# Designing a minibinder against a DUF3144 protein

The target was a DUF3144 domain-containing protein from Thioalkalivibrio.

Target sequence: MSAQDNAPSISELSTRFIELANQIKDEGVDVKRVSSALMQASAIYATYAAAGNQGYLQESGVKRVADVYLNGLREIQKVKKASAEQEGLKARESTAPTPVDGGGESGDR

Starting minibinder: SDLIEKVESIAEKYVKKNISDAEEKQAMDELEKAIEDARKNGEASNEDIVIAYLIAGFTDAIIRLRKNQ

Backbone model:
Amino acid sequence: MSAQDNAPSISELSTRFIELANQIKDEGVDVKRVSSALMQASAIYATYAAAGNQGYLQESGVKRVADVYLNGLREIQKVKKASAEQEGLKARESTAPTPVDGGGESGDR
Amino acid sequence: SDLIEKVESIAEKYVKKNISDAEEKQAMDELEKAIEDARKNGEASNEDIVIAYLIAGFTDAIIRLRKNQ
């Protein structure tokens, strides 16, 4: 039996932070300011978790943390873009008639 | 490092397909176990542990977004 079995999951922890952010927003703080505060808090806590209260990350460690966030943010955009395109295709199919001409790209080929 | 390569390998196995809630839980348990084993065995720096957890967290986010598409 390990303490990990009794600990909240990463998903549960992430949800708790998002719920707090939404609470702060609902109290009248602009969502862009809330987003900035989360990013600042994350940077401070990543340093604390990696290097302790009195420590710091070497530049290579700074870059590694930043790269994970950058890659993760990029992946989120890819998924959201795919969803938006799927919804656009679905809307076009339900409201647009069959194309009059099967000539693919307009103008010729 | 060995831990980062392992975590990335696990993440790739699950990220590119739609998976069930049970498979998502299994994936995240596998990631967290790999990280905890490395931490307990002293096989990874605190920096590597933080990086590994960040990768796991974004993996979870991607899986959840795909399920809700």

All structures and effects described here were computed, and none was confirmed by experiment.

## Trial 1: R64F

R64F, in the binder's third helix, left predicted binding about the same. The arginine had donated a hydrogen bond to target S11. Phenylalanine could not do this and lay against R109, the target's last residue. Either the hydrogen bond was worth little or the new contact made up for it. The starting design remained the template.

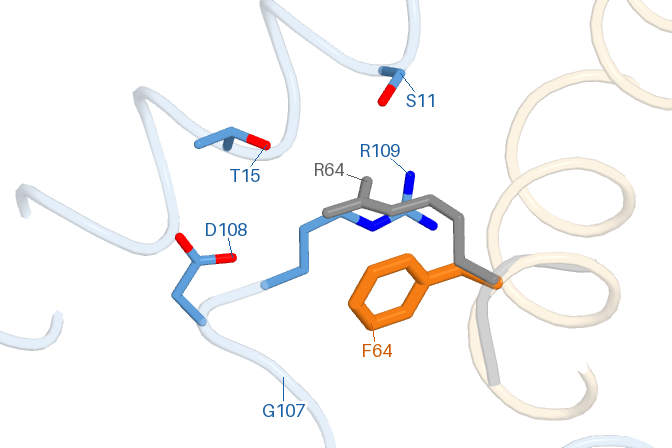
R64F near target S11, T15 and R109, with the old side chain in gray, the new one in orange and target residues in blue. Throughout, dashed lines are the polar contacts of just the one model drawn; some don't hold up in repeat predictions, and the text doesn't count them.

## Trial 2: V50L

V50L, also in the third helix, was predicted to improve binding. Valine had rested on target A49 and A50, whereas leucine kept A50 and reached A46 in place of A49. Alanines leave room on a helix surface for a partner's side chain, and the longer leucine probably filled this shallow nonpolar patch more fully. The variant became the template.

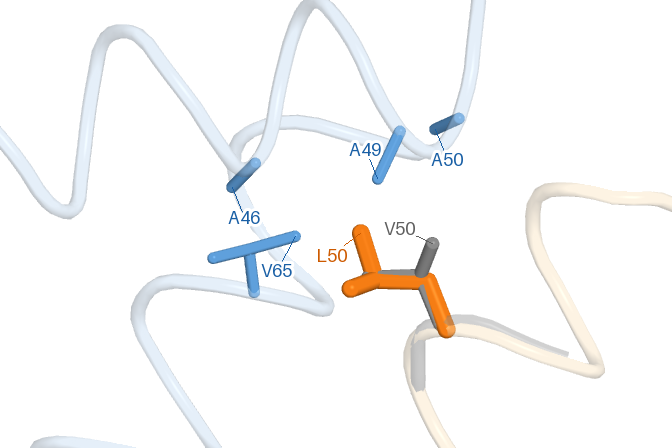
V50L with target A46, A49, A50 and V65.

## Trial 3: I55L

With I55L, predicted binding was essentially unchanged. Both isomers leaned on target V68 from the third helix, which suggested that the site was indifferent to where the side chain branched. Elsewhere, binder R64 gained a hydrogen bond to the backbone of target S11, without evident benefit. The mutation was not kept.

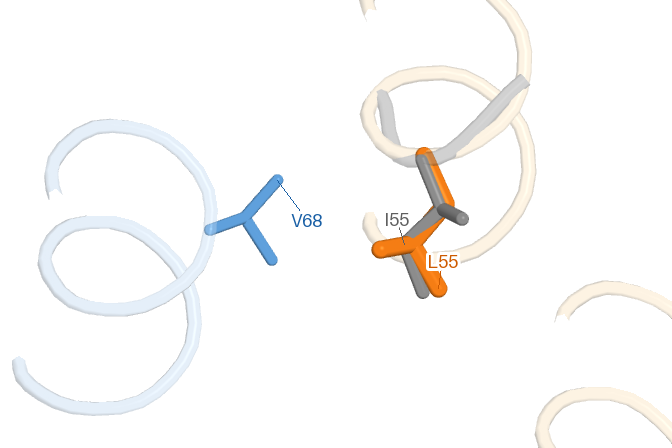
I55L beside target V68.

## Trial 4: E32V/E36Q/I62M

The E32V/E36Q/I62M variant was a poorer predicted binder and was dropped. In the second helix, E32 had lain against target I10, but valine made no lasting contact, and binder Y53 lost its hold on I10 as well. Q36 picked up target Q4, while M62 in the third helix covered target E75, I76 and V79 just as isoleucine had. The thinner packing around I10 was a plausible cause, although the mutations were not tested separately.

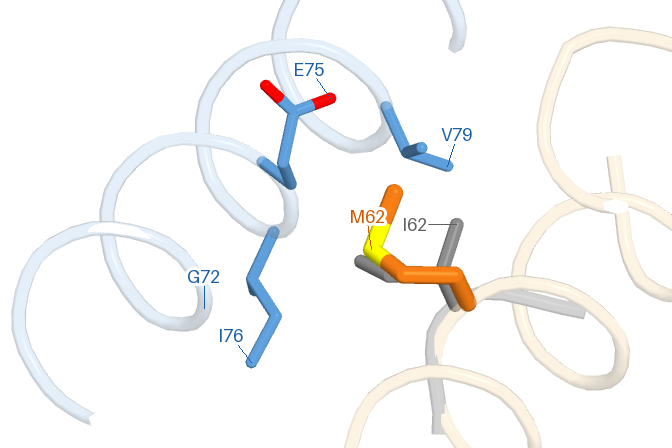
I62M with target G72, E75, I76 and V79.

## Trial 5: V15K/I55L/R64F

Predicted binding was stronger with V15K/I55L/R64F. In the binder's first helix, V15 had made no stable contact, whereas the long, positively charged lysine formed a salt bridge with target E75. L55 stayed on target V68, and F64 gave up the hydrogen bond to target S11 without finding a steady partner.

Since I55L and R64F had each been neutral alone, the salt bridge was the likeliest source of the gain, though V15K was never tried by itself. All three mutations entered the template.

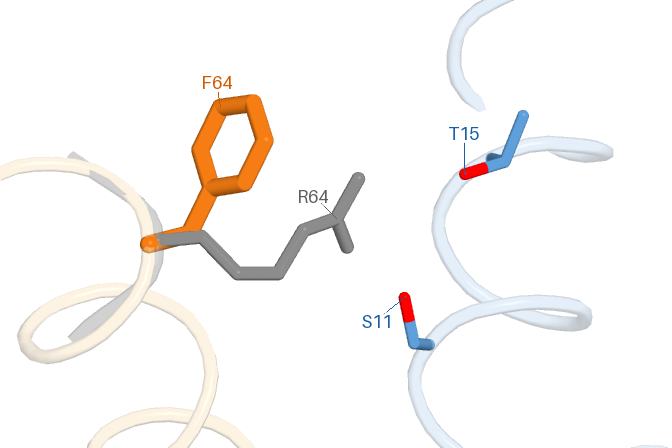
R64F with target S11 and T15.

## Trial 6: E47N/Y53F/F58Y

The predicted effect of E47N/Y53F/F58Y, all in the third helix, was strongly negative. E47 had lain against target L57 and R64 and formed a salt bridge with the arginine. The shorter, neutral asparagine only grazed that area. F53 still met target I10, and Y58 kept the phenylalanine's contacts with target V68, Y69, G72 and I76.

The missing salt bridge was the most visible change, but adding a hydroxyl at the largely nonpolar site around binder position 58 may also have been costly. The template was retained.

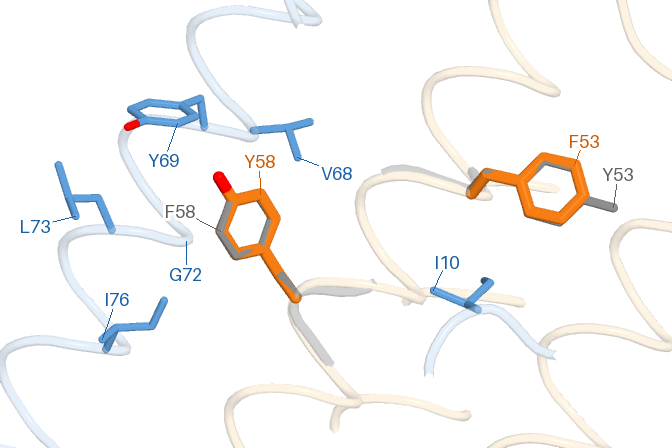
F58Y and Y53F with target I10, V68, Y69, G72 and I76.

## Trial 7: E47Y/L50R/F58K

E47Y/L50R/F58K was predicted to impair binding severely and was discarded. The complex could not be modelled with confidence, so no new contacts could be assigned. The mutations removed the acid that had paired with target R64 and put positive charges where leucine had met target A46 and phenylalanine had covered V68 through I76. Burying charges against such nonpolar surfaces is generally expensive, but the share of each mutation was unknown.

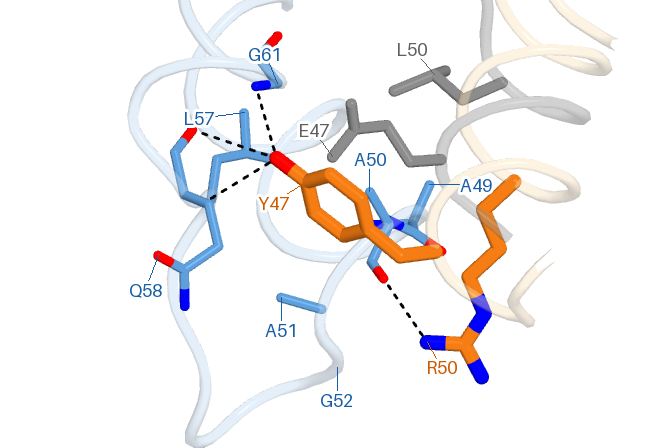
E47Y and L50R with target A49, A50, L57 and G61.

## Trial 8: E12M

E12M, in the first helix, made no appreciable difference to predicted binding. The glutamate had sat close to target E75, a like charge. Methionine removed that pairing but formed no lasting contact of its own. Any repulsion was probably mild, perhaps because binder K15 offered a countercharge nearby. The template kept E12.

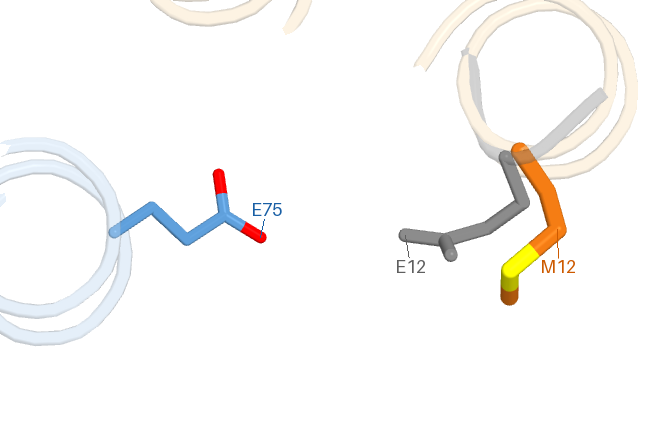
E12M near target E75.

## Trial 9: I51K

I51K produced a far poorer predicted binder. From the third helix, isoleucine had nestled against target R64, V65 and V68. Lysine retained only the packing on V68 and brought a positive charge close to the arginine. Binder E47 also lost its packing on that arginine, and binder L54 lost target V65, while binder D60 exchanged packing on target S11 for a hydrogen bond.

This single mutation suggested that position 51 needed a nonpolar side chain, with lost packing and charge repulsion both likely to have contributed. I51 stayed.

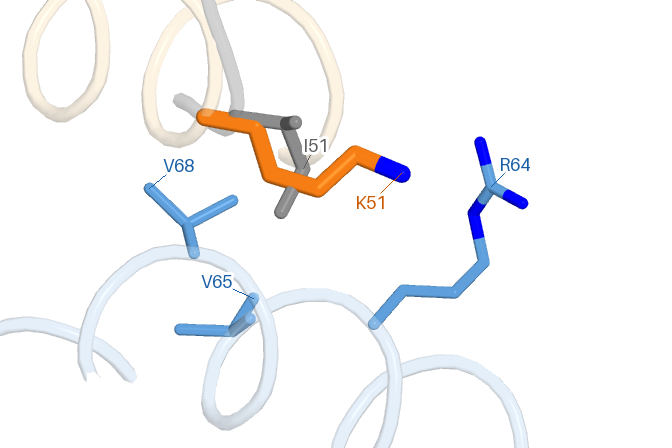
I51K with target R64, V65 and V68.

## Trial 10: E47P

Predicted binding was weaker with E47P, which was not adopted. Proline, near the start of the third helix, touched target A50 and L57 but could not replace the salt bridge to target R64. Binder L50 picked up target A50, while at the far end of the helix binder I62 and Q69 lost target V79 and S83, respectively. The added nonpolar contact apparently could not repay the loss of the charge pair, and the helix may have shifted slightly.

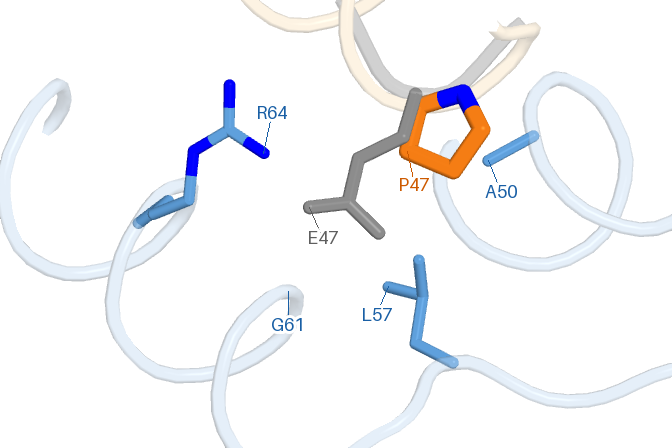
E47P with target A50, L57, G61 and R64.

## Trial 11: L54V/F58L/D60L

L54V/F58L/D60L had a large negative predicted effect. The smaller V54 held target V68 but no longer reached V65, and L58 kept target V68, Y69 and G72 but fell short of I76. D60 had rested on target S11, whereas leucine only brushed I10 and S11.

Other contacts loosened too: binder I51 lost target V68, binder I62 lost target I76, and binder E47 no longer lay along target R64. New contacts with target G61 and A50 did not compensate. Shrinking two central side chains together probably left the interface underfilled, and the template stood.

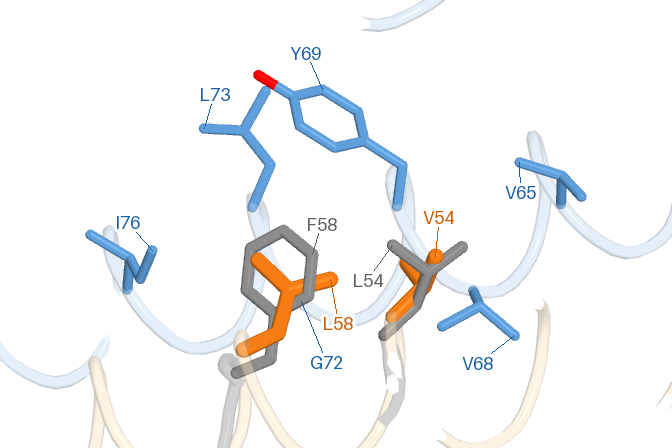
F58L and L54V with target V65, V68, Y69, G72 and I76.

## Trial 12: D48N/L50M/F58L

The D48N/L50M/F58L variant was a much poorer predicted binder and was set aside. No reliable arrangement of the two chains emerged, leaving only the old contacts to reason from. D48N removed a charge that had paired with target R64, L50M replaced the leucine on target A46 with a more flexible chain, and F58L again removed the ring that had reached target I76. Any of these could have contributed.

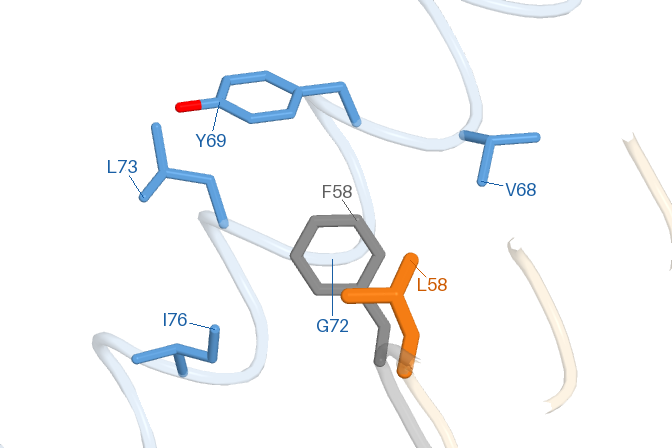
F58L with target V68, Y69, G72 and I76.

## Trial 13: E47D

E47D was predicted to impair binding. Aspartate preserved the negative charge but, being one methylene shorter, only skimmed target A50, L57, G61 and R64 and formed no salt bridge. Binder L50 gained a contact with target A50, as it had with E47P. Together, the two single mutations implied that position 47 needed both the charge and the reach of glutamate, which the template kept.

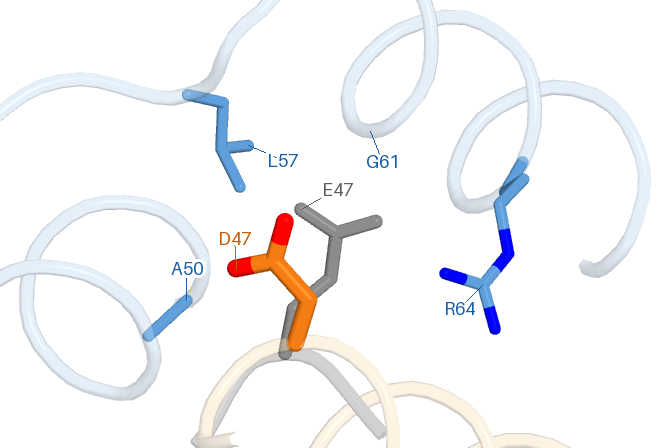
E47D with target A50, L57, G61 and R64.

## Trial 14: E32S/E47D/D60Y

With E32S/E47D/D60Y, predicted binding was far weaker. In the template, E32 had both lain against target I10 and hydrogen-bonded to its backbone, and the short serine did neither. D47 again failed to pair with target R64, while Y60 sat on target S11 as aspartate had. The loss exceeded that of E47D alone, so E32S, D60Y or both probably added to it. None was carried forward.

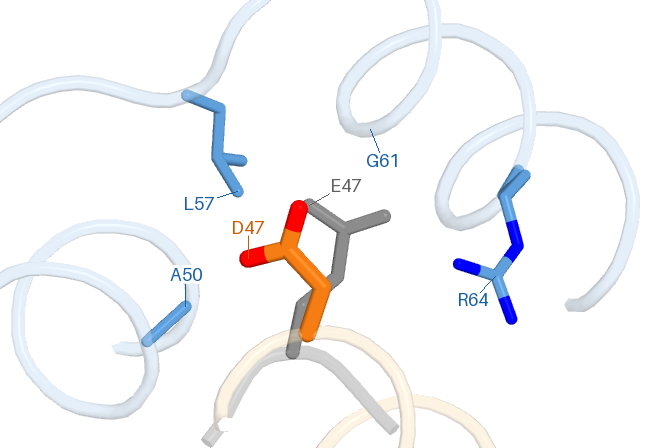
E47D beside target A50, L57, G61 and R64.

## Trial 15: E8Q/E24H/I49V

The predicted effect of E8Q/E24H/I49V was positive. These positions lay in the binder's first, second and third helices, respectively, and none had a steady contact with the target before or after mutation. The contacts therefore did not explain the gain. Removing two negative charges or trimming a side chain might have acted indirectly, but no mutation could be singled out. This variant became the template.

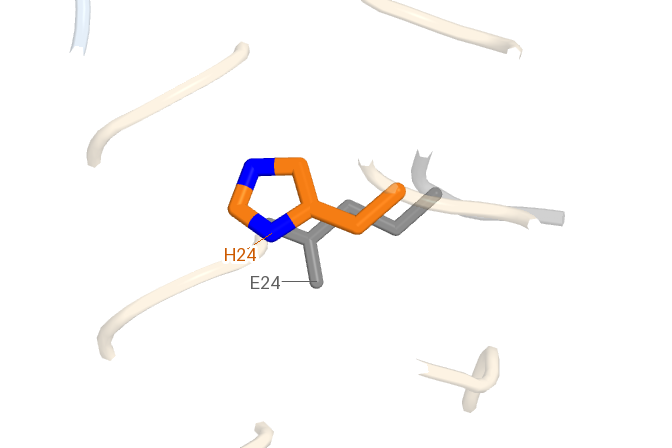
E24H, with no target residue close enough to be drawn.

## Trial 16: K15H/L54F/D60Y

K15H/L54F/D60Y was predicted to impair binding greatly. Histidine, shorter than lysine and mostly uncharged, lost the salt bridge to target E75. F54 kept target V65 and V68 and extended to A46, and Y60 remained on target S11. Elsewhere, binder E12 was no longer close to target E75, and binder I62 lost target V79.

The broken salt bridge, or crowding by the new rings, could have outweighed the wider reach at position 54. The template was left as it was.

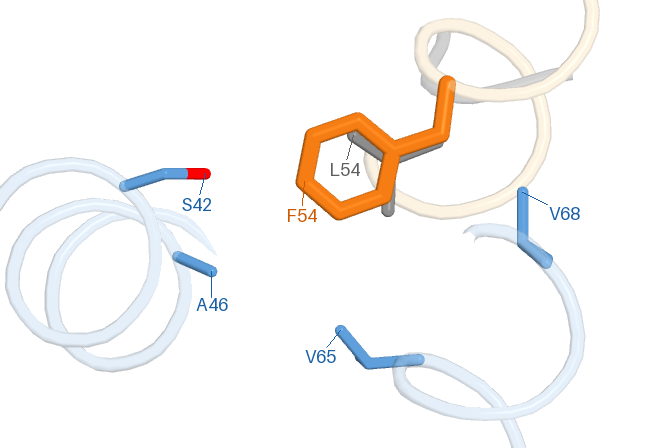
L54F with target S42, A46, V65 and V68.

## Trial 17: N46M

N46M had a neutral predicted effect. At the start of the third helix, asparagine had touched target A50, and methionine extended that contact to A51. Binder L54 meanwhile lost its packing on target V68. The two changes may have cancelled, or this position at the rim may simply have mattered little. The mutation was not retained.

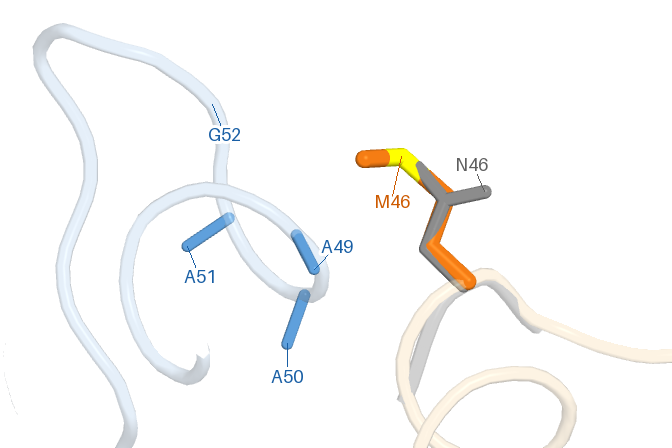
N46M with target A49, A50, A51 and G52.

## Trial 18: N46L/G57D/R66Y

Predicted binding fell sharply with N46L/G57D/R66Y, and the variant was not kept. These third-helix positions all held on to their partners: L46 touched target A50, D57 grazed target I10 as glycine had, and Y66 replaced arginine against target V79. Binder E32 even gained target S9. The contacts offered no clear explanation, although placing a carboxylate beside the nonpolar I10, where glycine had no side chain to accommodate, was one possible cost.

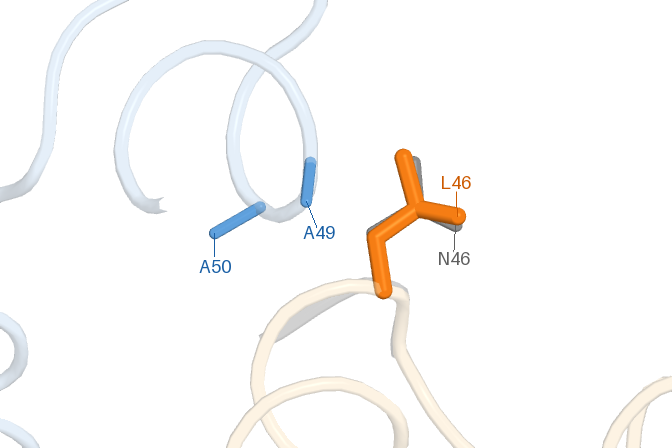
N46L with target A49 and A50.

## The resulting design

The best design came from trial 15 and carried E8Q/V15K/E24H/I49V/V50L/I55L/R64F. It was a far better predicted binder than the starting sequence, and its interface was modelled with confidence.

Final sequence: SDLIEKVQSIAEKYKKKNISDAEHKQAMDELEKAIEDARKNGEASNEDVLIAYLLAGFTDAIIFLRKNQ

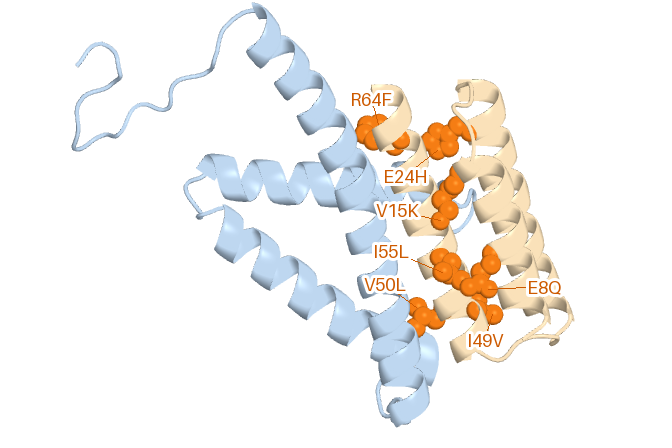
The whole final complex, with the target in pale blue, the binder in pale orange and side chains that differ from the start as orange spheres.

## What the target wants from a binder

The predictions favored a nonpolar face on the binder's third helix, laid along target A46, V65, V68, Y69, G72, I76 and V79. Leucine suited binder position 50 better than valine, and position 51 did much better with isoleucine than with lysine. L54 and F58 filled the middle, with I62, L65 and R66 continuing toward the helix end. Every variant that altered position 54 or 58 fared much worse, although each carried other mutations.

Complementary charges flanked this face. Binder E47 and D48 paired with target R64, with position 47 favoring the full length of glutamate, and binder K15 paired with target E75. Binder M28, E32 and Y53 gathered around target I10, and D60 rested on target S11. Binder positions 12, 46, 55 and 64 each tolerated the substitution tried alone there.

The predictions argued against placing a positive charge beside target R64 and against shortening or neutralizing binder E47. Less directly, they disfavored charged or smaller side chains in the nonpolar center and the loss of packing around target I10.